The binder covers two neighbouring surfaces of a Rieske domain-containing protein from Bacteroidota. One is the largely helical N-terminal stretch, rich in nonpolar side chains, and the other is a more polar patch of loops and strands. The binder is a helical miniprotein of 83 residues.

Target sequence: MERREFVKASCKLCLLGAAGLMLPGMINTAKAGNDKYYKTKVNDQNQLEIPLSLFDETTLQIVRVKGWDYDLAVHKKEDGTFAAMLMKCTHMDNQLSITGSGFTCSMHGSQYDKDGKVVKGPAETPLLQYKAIINQNTIIISE

Starting binder sequence: MSDKERFKELLREDPPLHELRLEFSREARKNDPDYHDDGEFFAEYIMEALKSKKFRKLLKEFLESNPGYRKFKEFVEEIEKSQ

Co-folded model of the target and the binder:
């Protein structure tokens, strides 16, 4: 059995909770990494468009992009500009979780500040950054 | 140390098993857009799934075809032996 086949079959068994493998609360555990996020997709110009109003009451938003393997964290800086960071640990590609104002990798304990800079190893490089530009009431995010 | 905690330690130590979990997470995210897993859910899933004959058969076929998962295979054998 190929690894991909095993993964697909295993994932199918997990998602078929009514078939007897899903525990009560397992879905809640799967969602524990991120509380709330803004769902979107890339536009015809391969850019993300998110409402500026998302930041009326908060400085950090998690953006879930259709078809992406990792979420994007968008942080409003004190100067009114935005940082957009891929929530992919630079050590071994684990998905990151929000911890306070920054990010934590649960595998080896790497930590990043709210701007994606490493504050604790074993990671050694900052999170991947996307360009974020304000256009009227929209933030335009691109590579 | 509980079996789940030993499995979480193996996830940290063993790159092949870590990569397997990443692939599982990517596949799960395709089927459930709200899915997000930092490692805790996969450990809970595996510990519960090992109670199932269906899953143990699936896992045996996988491990027989994929010798690079030696530590995972040893862990599974230890779990079965200690019941």
């Amino acid at each position: 059995m190929e690894r991909r086949e095993f993964v697909k079959a295993s994932c199918k068994l997990c998602l078929l909770g009514a078939a007897g493998l899903m525990l009560p609360g397992m879905i809640n555990t799967a969602k524990a990494g991120n509380d709330k996020y803004y769902k979107t997709k890339v536009n015809d110009q391969n850019q993300l468009e998110i409402p500026l109003s998302l930041f009326d009451e908060t400085t950090l938003q998690i953006v879930r992009v259709k078809g992406w393997d990792y979420d994007l964290a968008v942080h409003k800086k004190e100067d009114g500009t935005f940082a957009a960071m891929l929530m992919k640990c630079t050590h071994m590609d684990n998905q990151l979780s929000i911890t306070g104002s920054g990010f934590t990798c649960s595998m080896h304990g790497s930590q990043y500040d709210k701007d994606g800079k490493v504050v604790k190893g074993p990671a050694e490089t900052p999170l991947l950054q996307y360009k974020a530009i304000i256009n009227q009431n929209t933030i335009i995010i691109s590579e | 140390m509980s079996d789940k905690e030993r499995f979480k330690e193996l996830l940290r130590e063993d790159p092949p098993l870590h990569e397997l979990r990443l692939e599982f997470s990517r596949e799960a995210r395709k089927n459930d857009p709200d899915y997000h897993d930092d490692g805790e859910f996969f450990a809970e899933y595996i510990m519960e799934a090992l109670k199932s004959k269906k899953f143990r058969k699936l896992l045996k076929e996988f491990l027989e075809s994929n010798p690079g998962y030696r530590k995972f295979k040893e862990f599974v054998e230890e779990i079965e032996k200690s019941q």

All structures and binding effects described here are computed, not measured. Mutations always refer to the binder, and each mutant is built from the best design so far.

## Mutant 1: P33→A

In a binder loop, P33 hydrogen-bonds through its backbone to target R64. Computationally, the binder carrying P33→A binds less well than the starting design. Alanine only grazes target I27 and R64, and the binder shifts, losing contacts with target R3 and F6. Proline's rigidity or bulk may help position the loop.

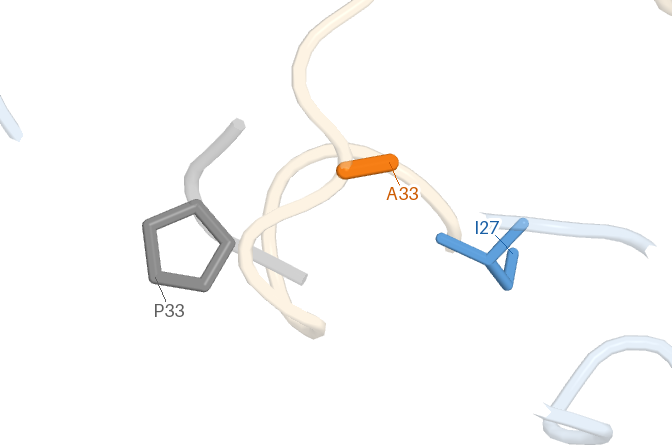
P33→A near target I27, with the old binder laid onto the new pose; the old side chain is gray, the new one orange and the target blue. Only one of the repeated predictions is pictured each time, with dashes for its possible hydrogen bonds; the discussion ignores those that don't recur across predictions.

## Mutant 2: F62→W

F62→W enlarges a helix 4 ring that rests against target R3 and F6. The predicted result is impaired binding. Tryptophan keeps both partners and hydrogen-bonds to the target M1 backbone, but binder F55 loses target F6, so the larger ring may crowd its neighbours.

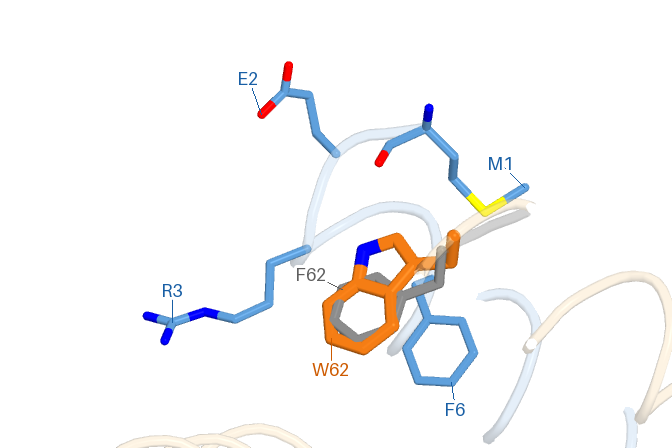
F62→W beside target M1, E2, R3 and F6.

## Mutant 3: E23→G/E48→D/L58→F

Binder E23 forms a salt bridge with target R3 and touches V7, E48 meets target L23, and L58 covers target M1, F6 and A9. With these mutations, the binder appears in the model to bind far less tightly. No reliable placement emerges. Glycine may destabilize helix 2, but the three effects cannot be separated.

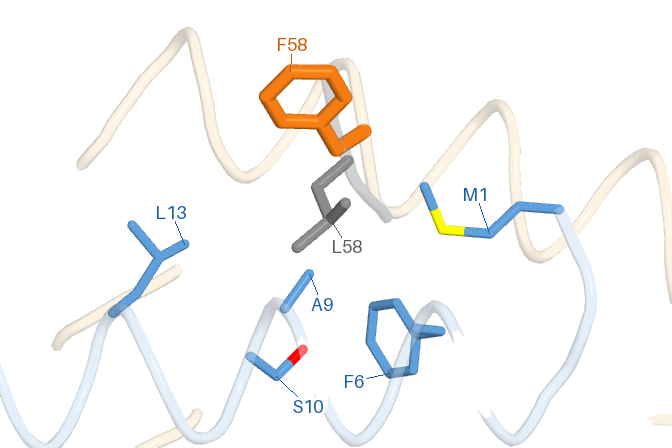
L58→F on the earlier pose, near target M1, F6 and A9.

## Mutant 4: R12→N/F62→L

Binder R12, in helix 1, lies against target M107 and makes a backbone hydrogen bond to target H108; F62 meets target R3 and F6. This mutant sharply reduces predicted binding. Its position is uncertain, possibly because shorter side chains weaken both patches at once.

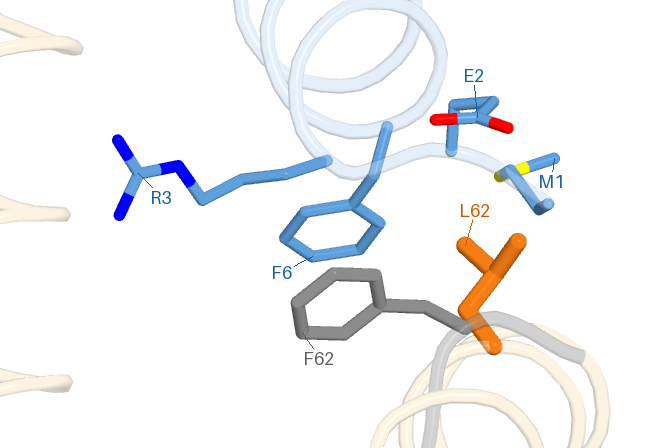
F62→L on the earlier pose, near target R3 and F6.

## Mutant 5: Y35→F/H36→L/F62→L

Binder Y35 contacts target A30 and R64, H36 shares a backbone hydrogen bond with target A30, and F62 meets target R3 and F6. The modelled grip is far looser, with no dependable pose. F62→L has now appeared in two poor mutants, which makes it a suspect without isolating it.

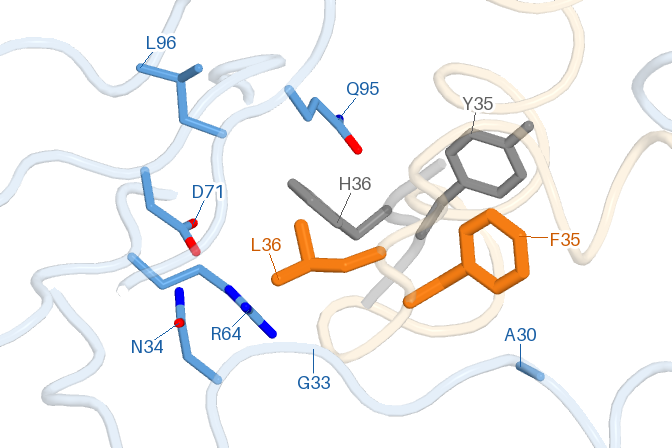
Y35→F/H36→L near target A30, G33 and R64.

## Mutant 6: A28→I

A28, in binder helix 2, only brushes target C11. Computationally, A28→I compares very unfavorably with the starting design. No convincing complex forms. There may be too little room here for a larger, branched side chain.

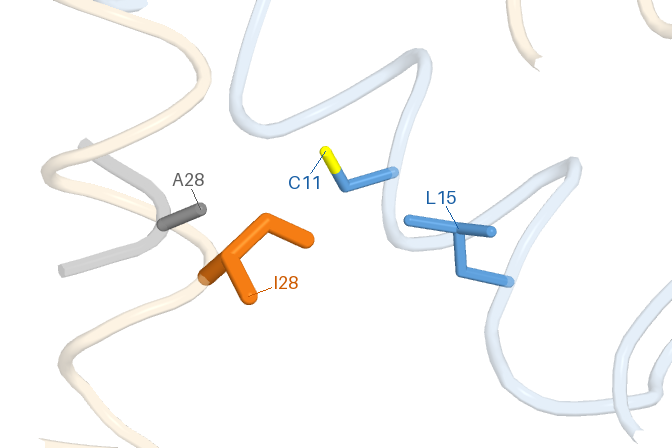
A28→I beside target C11 and L15.

## Mutant 7: L11→F/R26→D/E48→D

Binder L11 grazes target M107, R26 lies against target D69, and E48 touches target L23. Severe impairment of predicted binding follows these mutations. The pose is unresolved, though an aspartate facing target D69 could plausibly repel it.

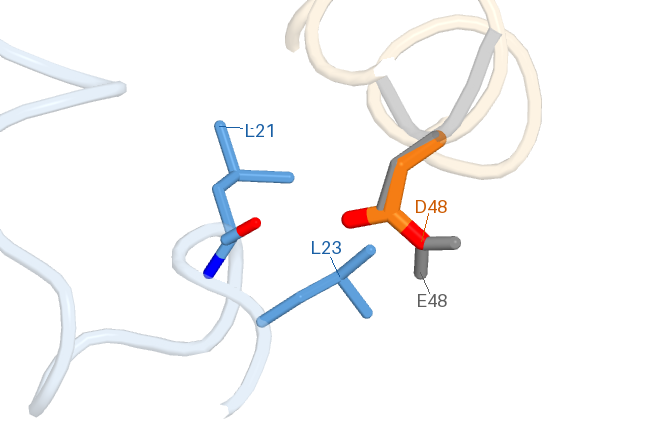
E48→D on the earlier pose, near target L21 and L23.

## Mutant 8: L11→W/E40→M/N66→D

Binder L11 skims target M107, E40 has no lasting partner, and N66 hydrogen-bonds to the target M1 backbone. With all three replaced, the binder is predicted to bind much less tightly. There are no trustworthy contacts to explain why.

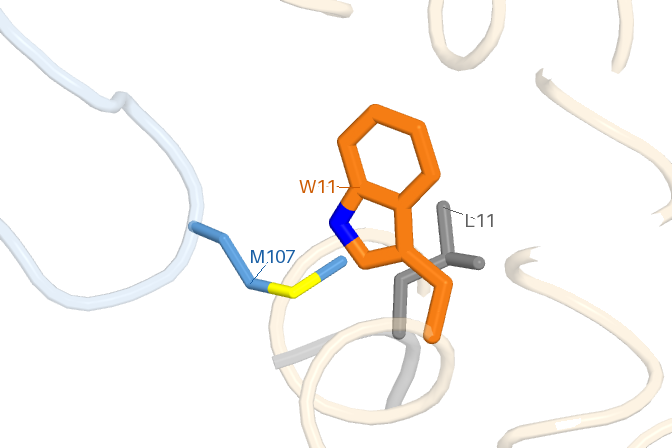
L11→W beside target M107.

## Mutant 9: L20→N/L22→V

In binder helix 2, L20 sits against target R3 and F6, and L22 against target D93. The mutations greatly reduce computed binding. The placement is unreliable, but polar asparagine probably suits target F6 poorly, and valine favors helices less than leucine does.

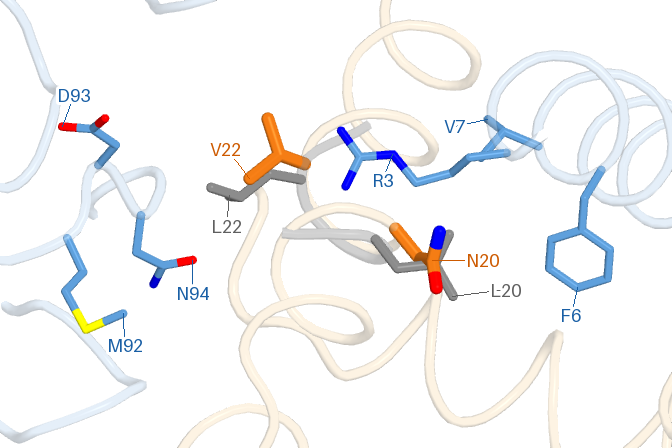
L20→N/L22→V on the earlier pose, near target R3, F6 and D93.

## Mutant 10: L22→M/D34→E

Binder L22 touches target D93, while loop residue D34 hydrogen-bonds to target Y37 and pairs with target K39. The predicted grip is much looser than before. Both mutations are conservative, and without a credible pose the loss remains unexplained.

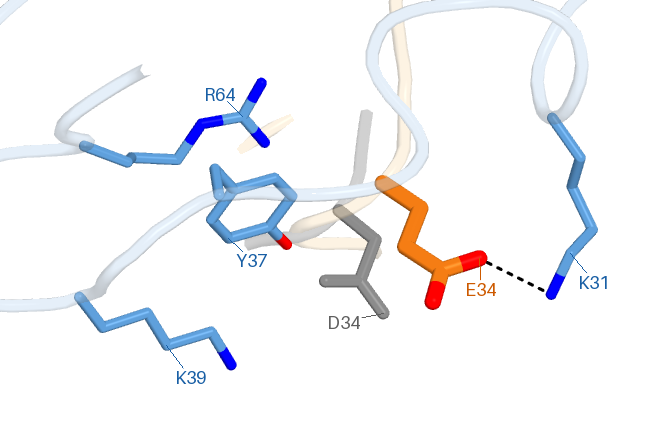
D34→E near target K31, Y37, K39 and R64.

## Mutant 11: Y35→V

Binder Y35 leans on target A30 and hydrogen-bonds through its backbone to target R64. Computationally, Y35→V binds better than the starting design and is carried forward. Valine hardly reaches either partner, but binder R26 gains a salt bridge to target D69, D38 a backbone hydrogen bond to target N94, and E40 contact with target T29. Removing the ring may let its neighbours settle closer.

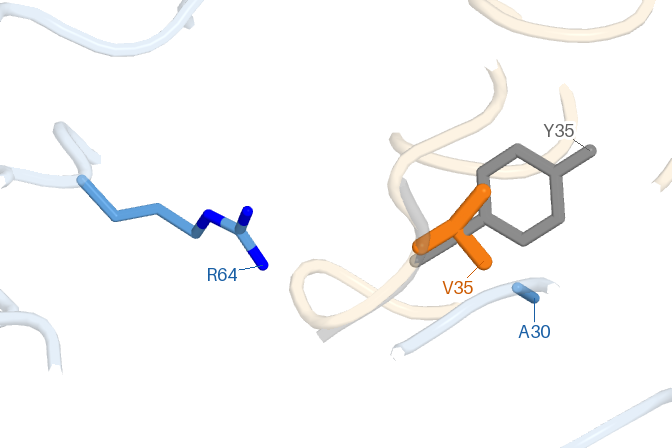
Y35→V near target A30 and R64.

## Mutant 12: A49→G

A49→G alters a helix 3 position with no steady target partner. Predicted binding is impaired. Glycine has no partner either; binder H36 gains a hydrogen bond to target S97, while D38 loses its bond to target N94. A more flexible helix may be responsible.

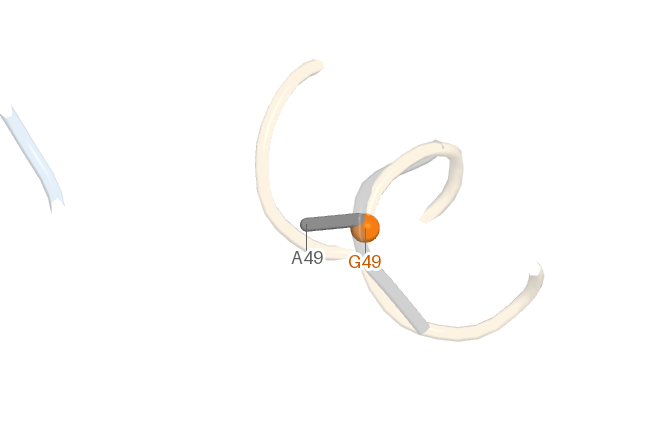
A49→G, with no target residue close enough to draw.

## Mutant 13: R26→K

Binder R26, in helix 2, now pairs with target D69 and hydrogen-bonds to target Y70. With R26→K, the modelled binder holds less tightly. Lysine keeps the salt bridge but drops the hydrogen bond, and binder E23 and F24 lose target R3 and S10, respectively. Charge alone seems not to replace arginine in this setting.

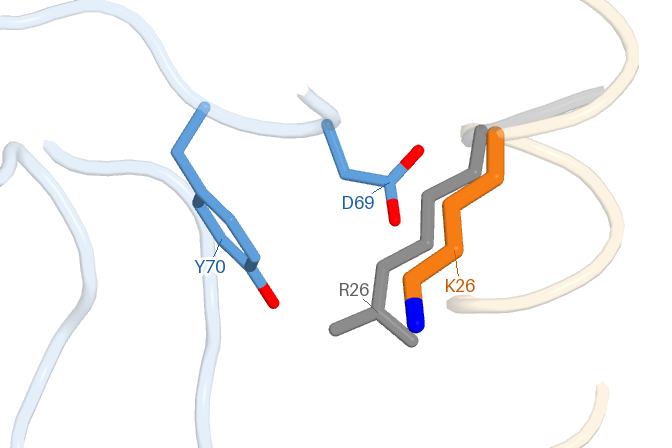
R26→K near target D69 and Y70, with the old binder laid onto the new pose.

## Mutant 14: R26→K/P33→I/Y45→F

Binder R26 engages target D69 and Y70, and P33 bonds to target R64. Y45, in helix 3, touches target S10 and C14 and hydrogen-bonds to the S10 backbone. This mutant improves predicted binding, and all three mutations are kept.

F45 loses that bond but spreads across target S10, L13, C14, L23 and M26. I33 reaches target L15, and K26 still pairs with target D69. Since R26→K alone was unfavorable, the added nonpolar packing probably drives the gain, though neither other mutation is tested alone.

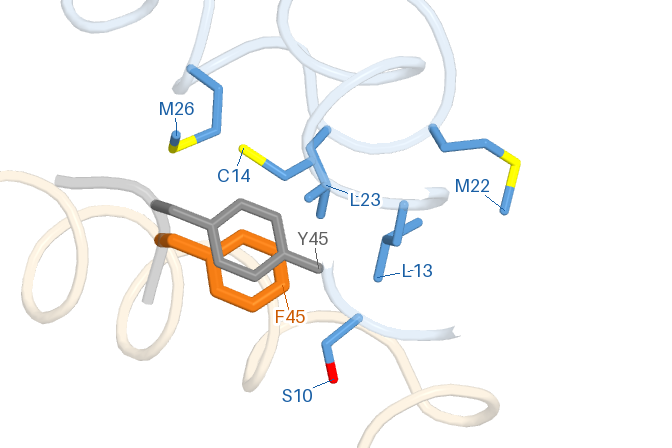
Y45→F among target S10, L13, C14, L23 and M26.

## Mutant 15: L11→I/R21→M

Binder L11 now lacks a steady partner, and R21, in helix 2, hydrogen-bonds to target N94. The predicted grip is tighter than before, and both mutations are kept. I11 and M21 both settle against target M107, while binder H18 takes over bonding to target N94. Enclosing that methionine in nonpolar side chains likely helps, but the credit belongs to the pair.

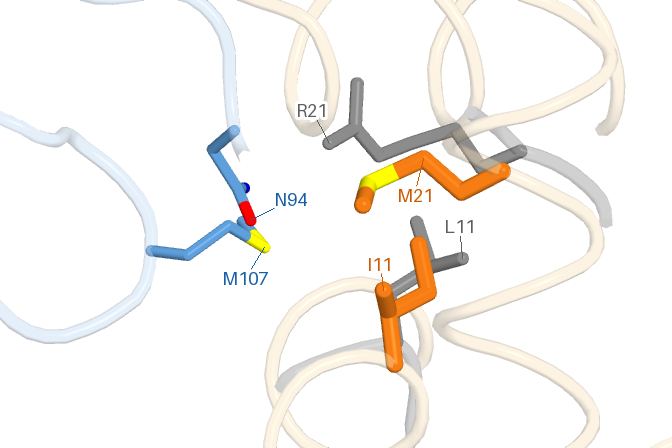
L11→I/R21→M near target N94 and M107.

## Mutant 16: P16→F/S65→D

Binder P16, in helix 2, has no lasting contact; S65, in helix 4, hydrogen-bonds to the target M1 backbone. Computationally, this mutant compares unfavorably with the best design so far. F16 reaches target R3, but D65 disengages and binder F45 loses target L13. Those losses may outweigh the new contact.

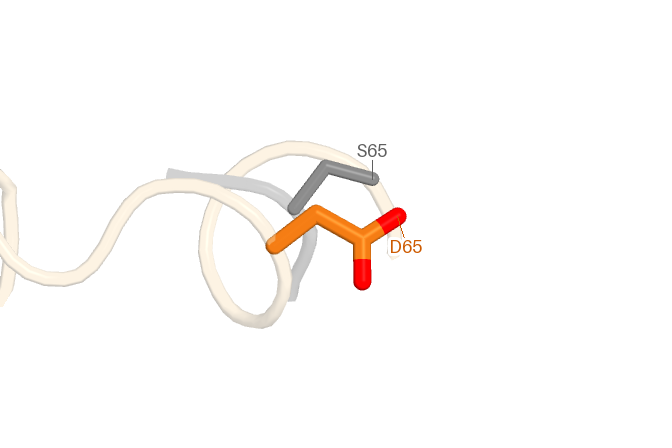
S65→D, with the old binder laid onto the new pose and no target residue close enough to draw.

## Mutant 17: E23→D/S65→D

Binder E23 now only skims target R3 and V7, and S65 bonds to target M1. The mutations have no net effect on predicted binding and are not kept. D23 pairs with target R3 and touches V7, while binder L20 loses target R3, perhaps an even trade. D65 retains its bond this time, so S65→D need not break it.

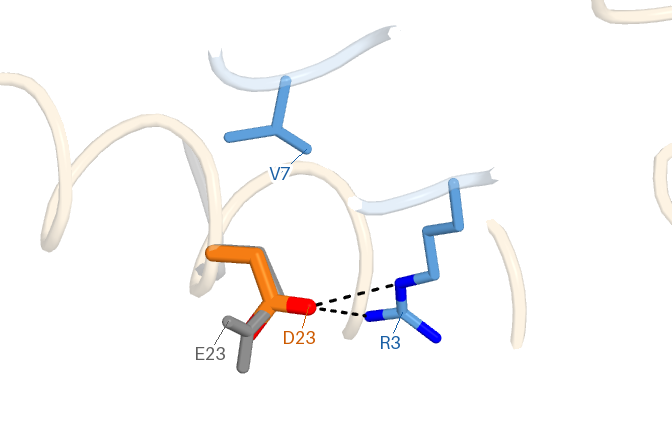
E23→D beside target R3 and V7.

## Mutant 18: D32→E/F62→M

Binder loop residue D32 hydrogen-bonds to target Y37 and forms a salt bridge with target K39; F62 meets target R3 and F6. With both mutated, the binder is predicted to bind far less tightly. It shifts, leaving E32 just grazing target K39 and M62 just grazing target L13, and binder L20 loses target R3 and F6. Either mutation could have loosened an anchor.

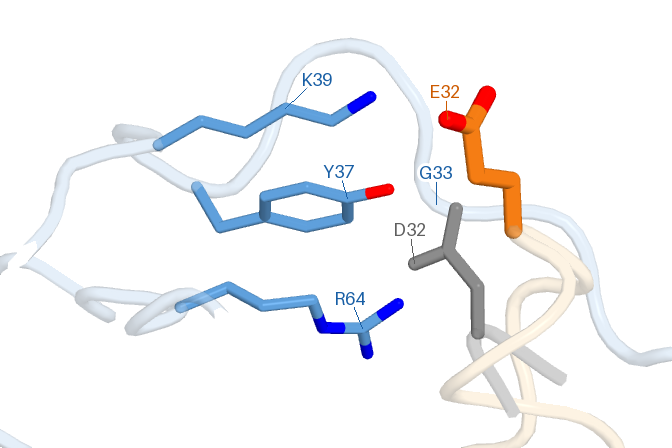
D32→E near target G33, Y37, K39 and R64.

## The resulting design

Mutant 15 is the best overall, with far better predicted binding than the start. It carries L11→I/R21→M/R26→K/P33→I/Y35→V/Y45→F.

Final binder sequence: MSDKERFKELIREDPPLHELMLEFSKEARKNDIDVHDDGEFFAEFIMEALKSKKFRKLLKEFLESNPGYRKFKEFVEEIEKSQ

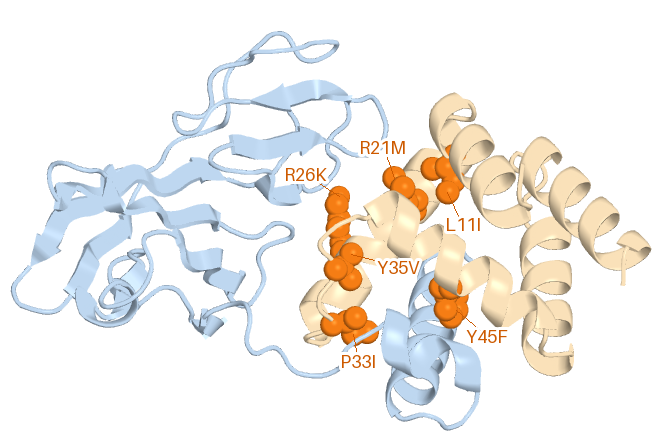
The final complex, with the target pale blue, the binder pale orange and the mutated side chains as orange spheres.

## What this target wants

The predictions favor nonpolar cover for the target's N-terminal stretch. Binder L20, F55, L58, L59 and F62 surround target F6, while binder F24 and F45 meet target S10 and C14, and I33 reaches target L15. Phenylalanine is preferred at binder position 62, where every mutant with a replacement fares worse, although only tryptophan is tested alone.

On the other patch, they favor medium-sized nonpolar side chains at binder positions 11 and 21 around target M107, positive charge near target D69, and aspartate at binder position 32 facing target Y37 and K39. At binder position 35, valine is preferred to tyrosine.

They argue against isoleucine at binder position 28, alanine at 33 and glycine at 49. Less certainly, because the evidence comes from combined mutations, they also discourage aromatic rings at 11, a polar residue at 20 and negative charge at 26.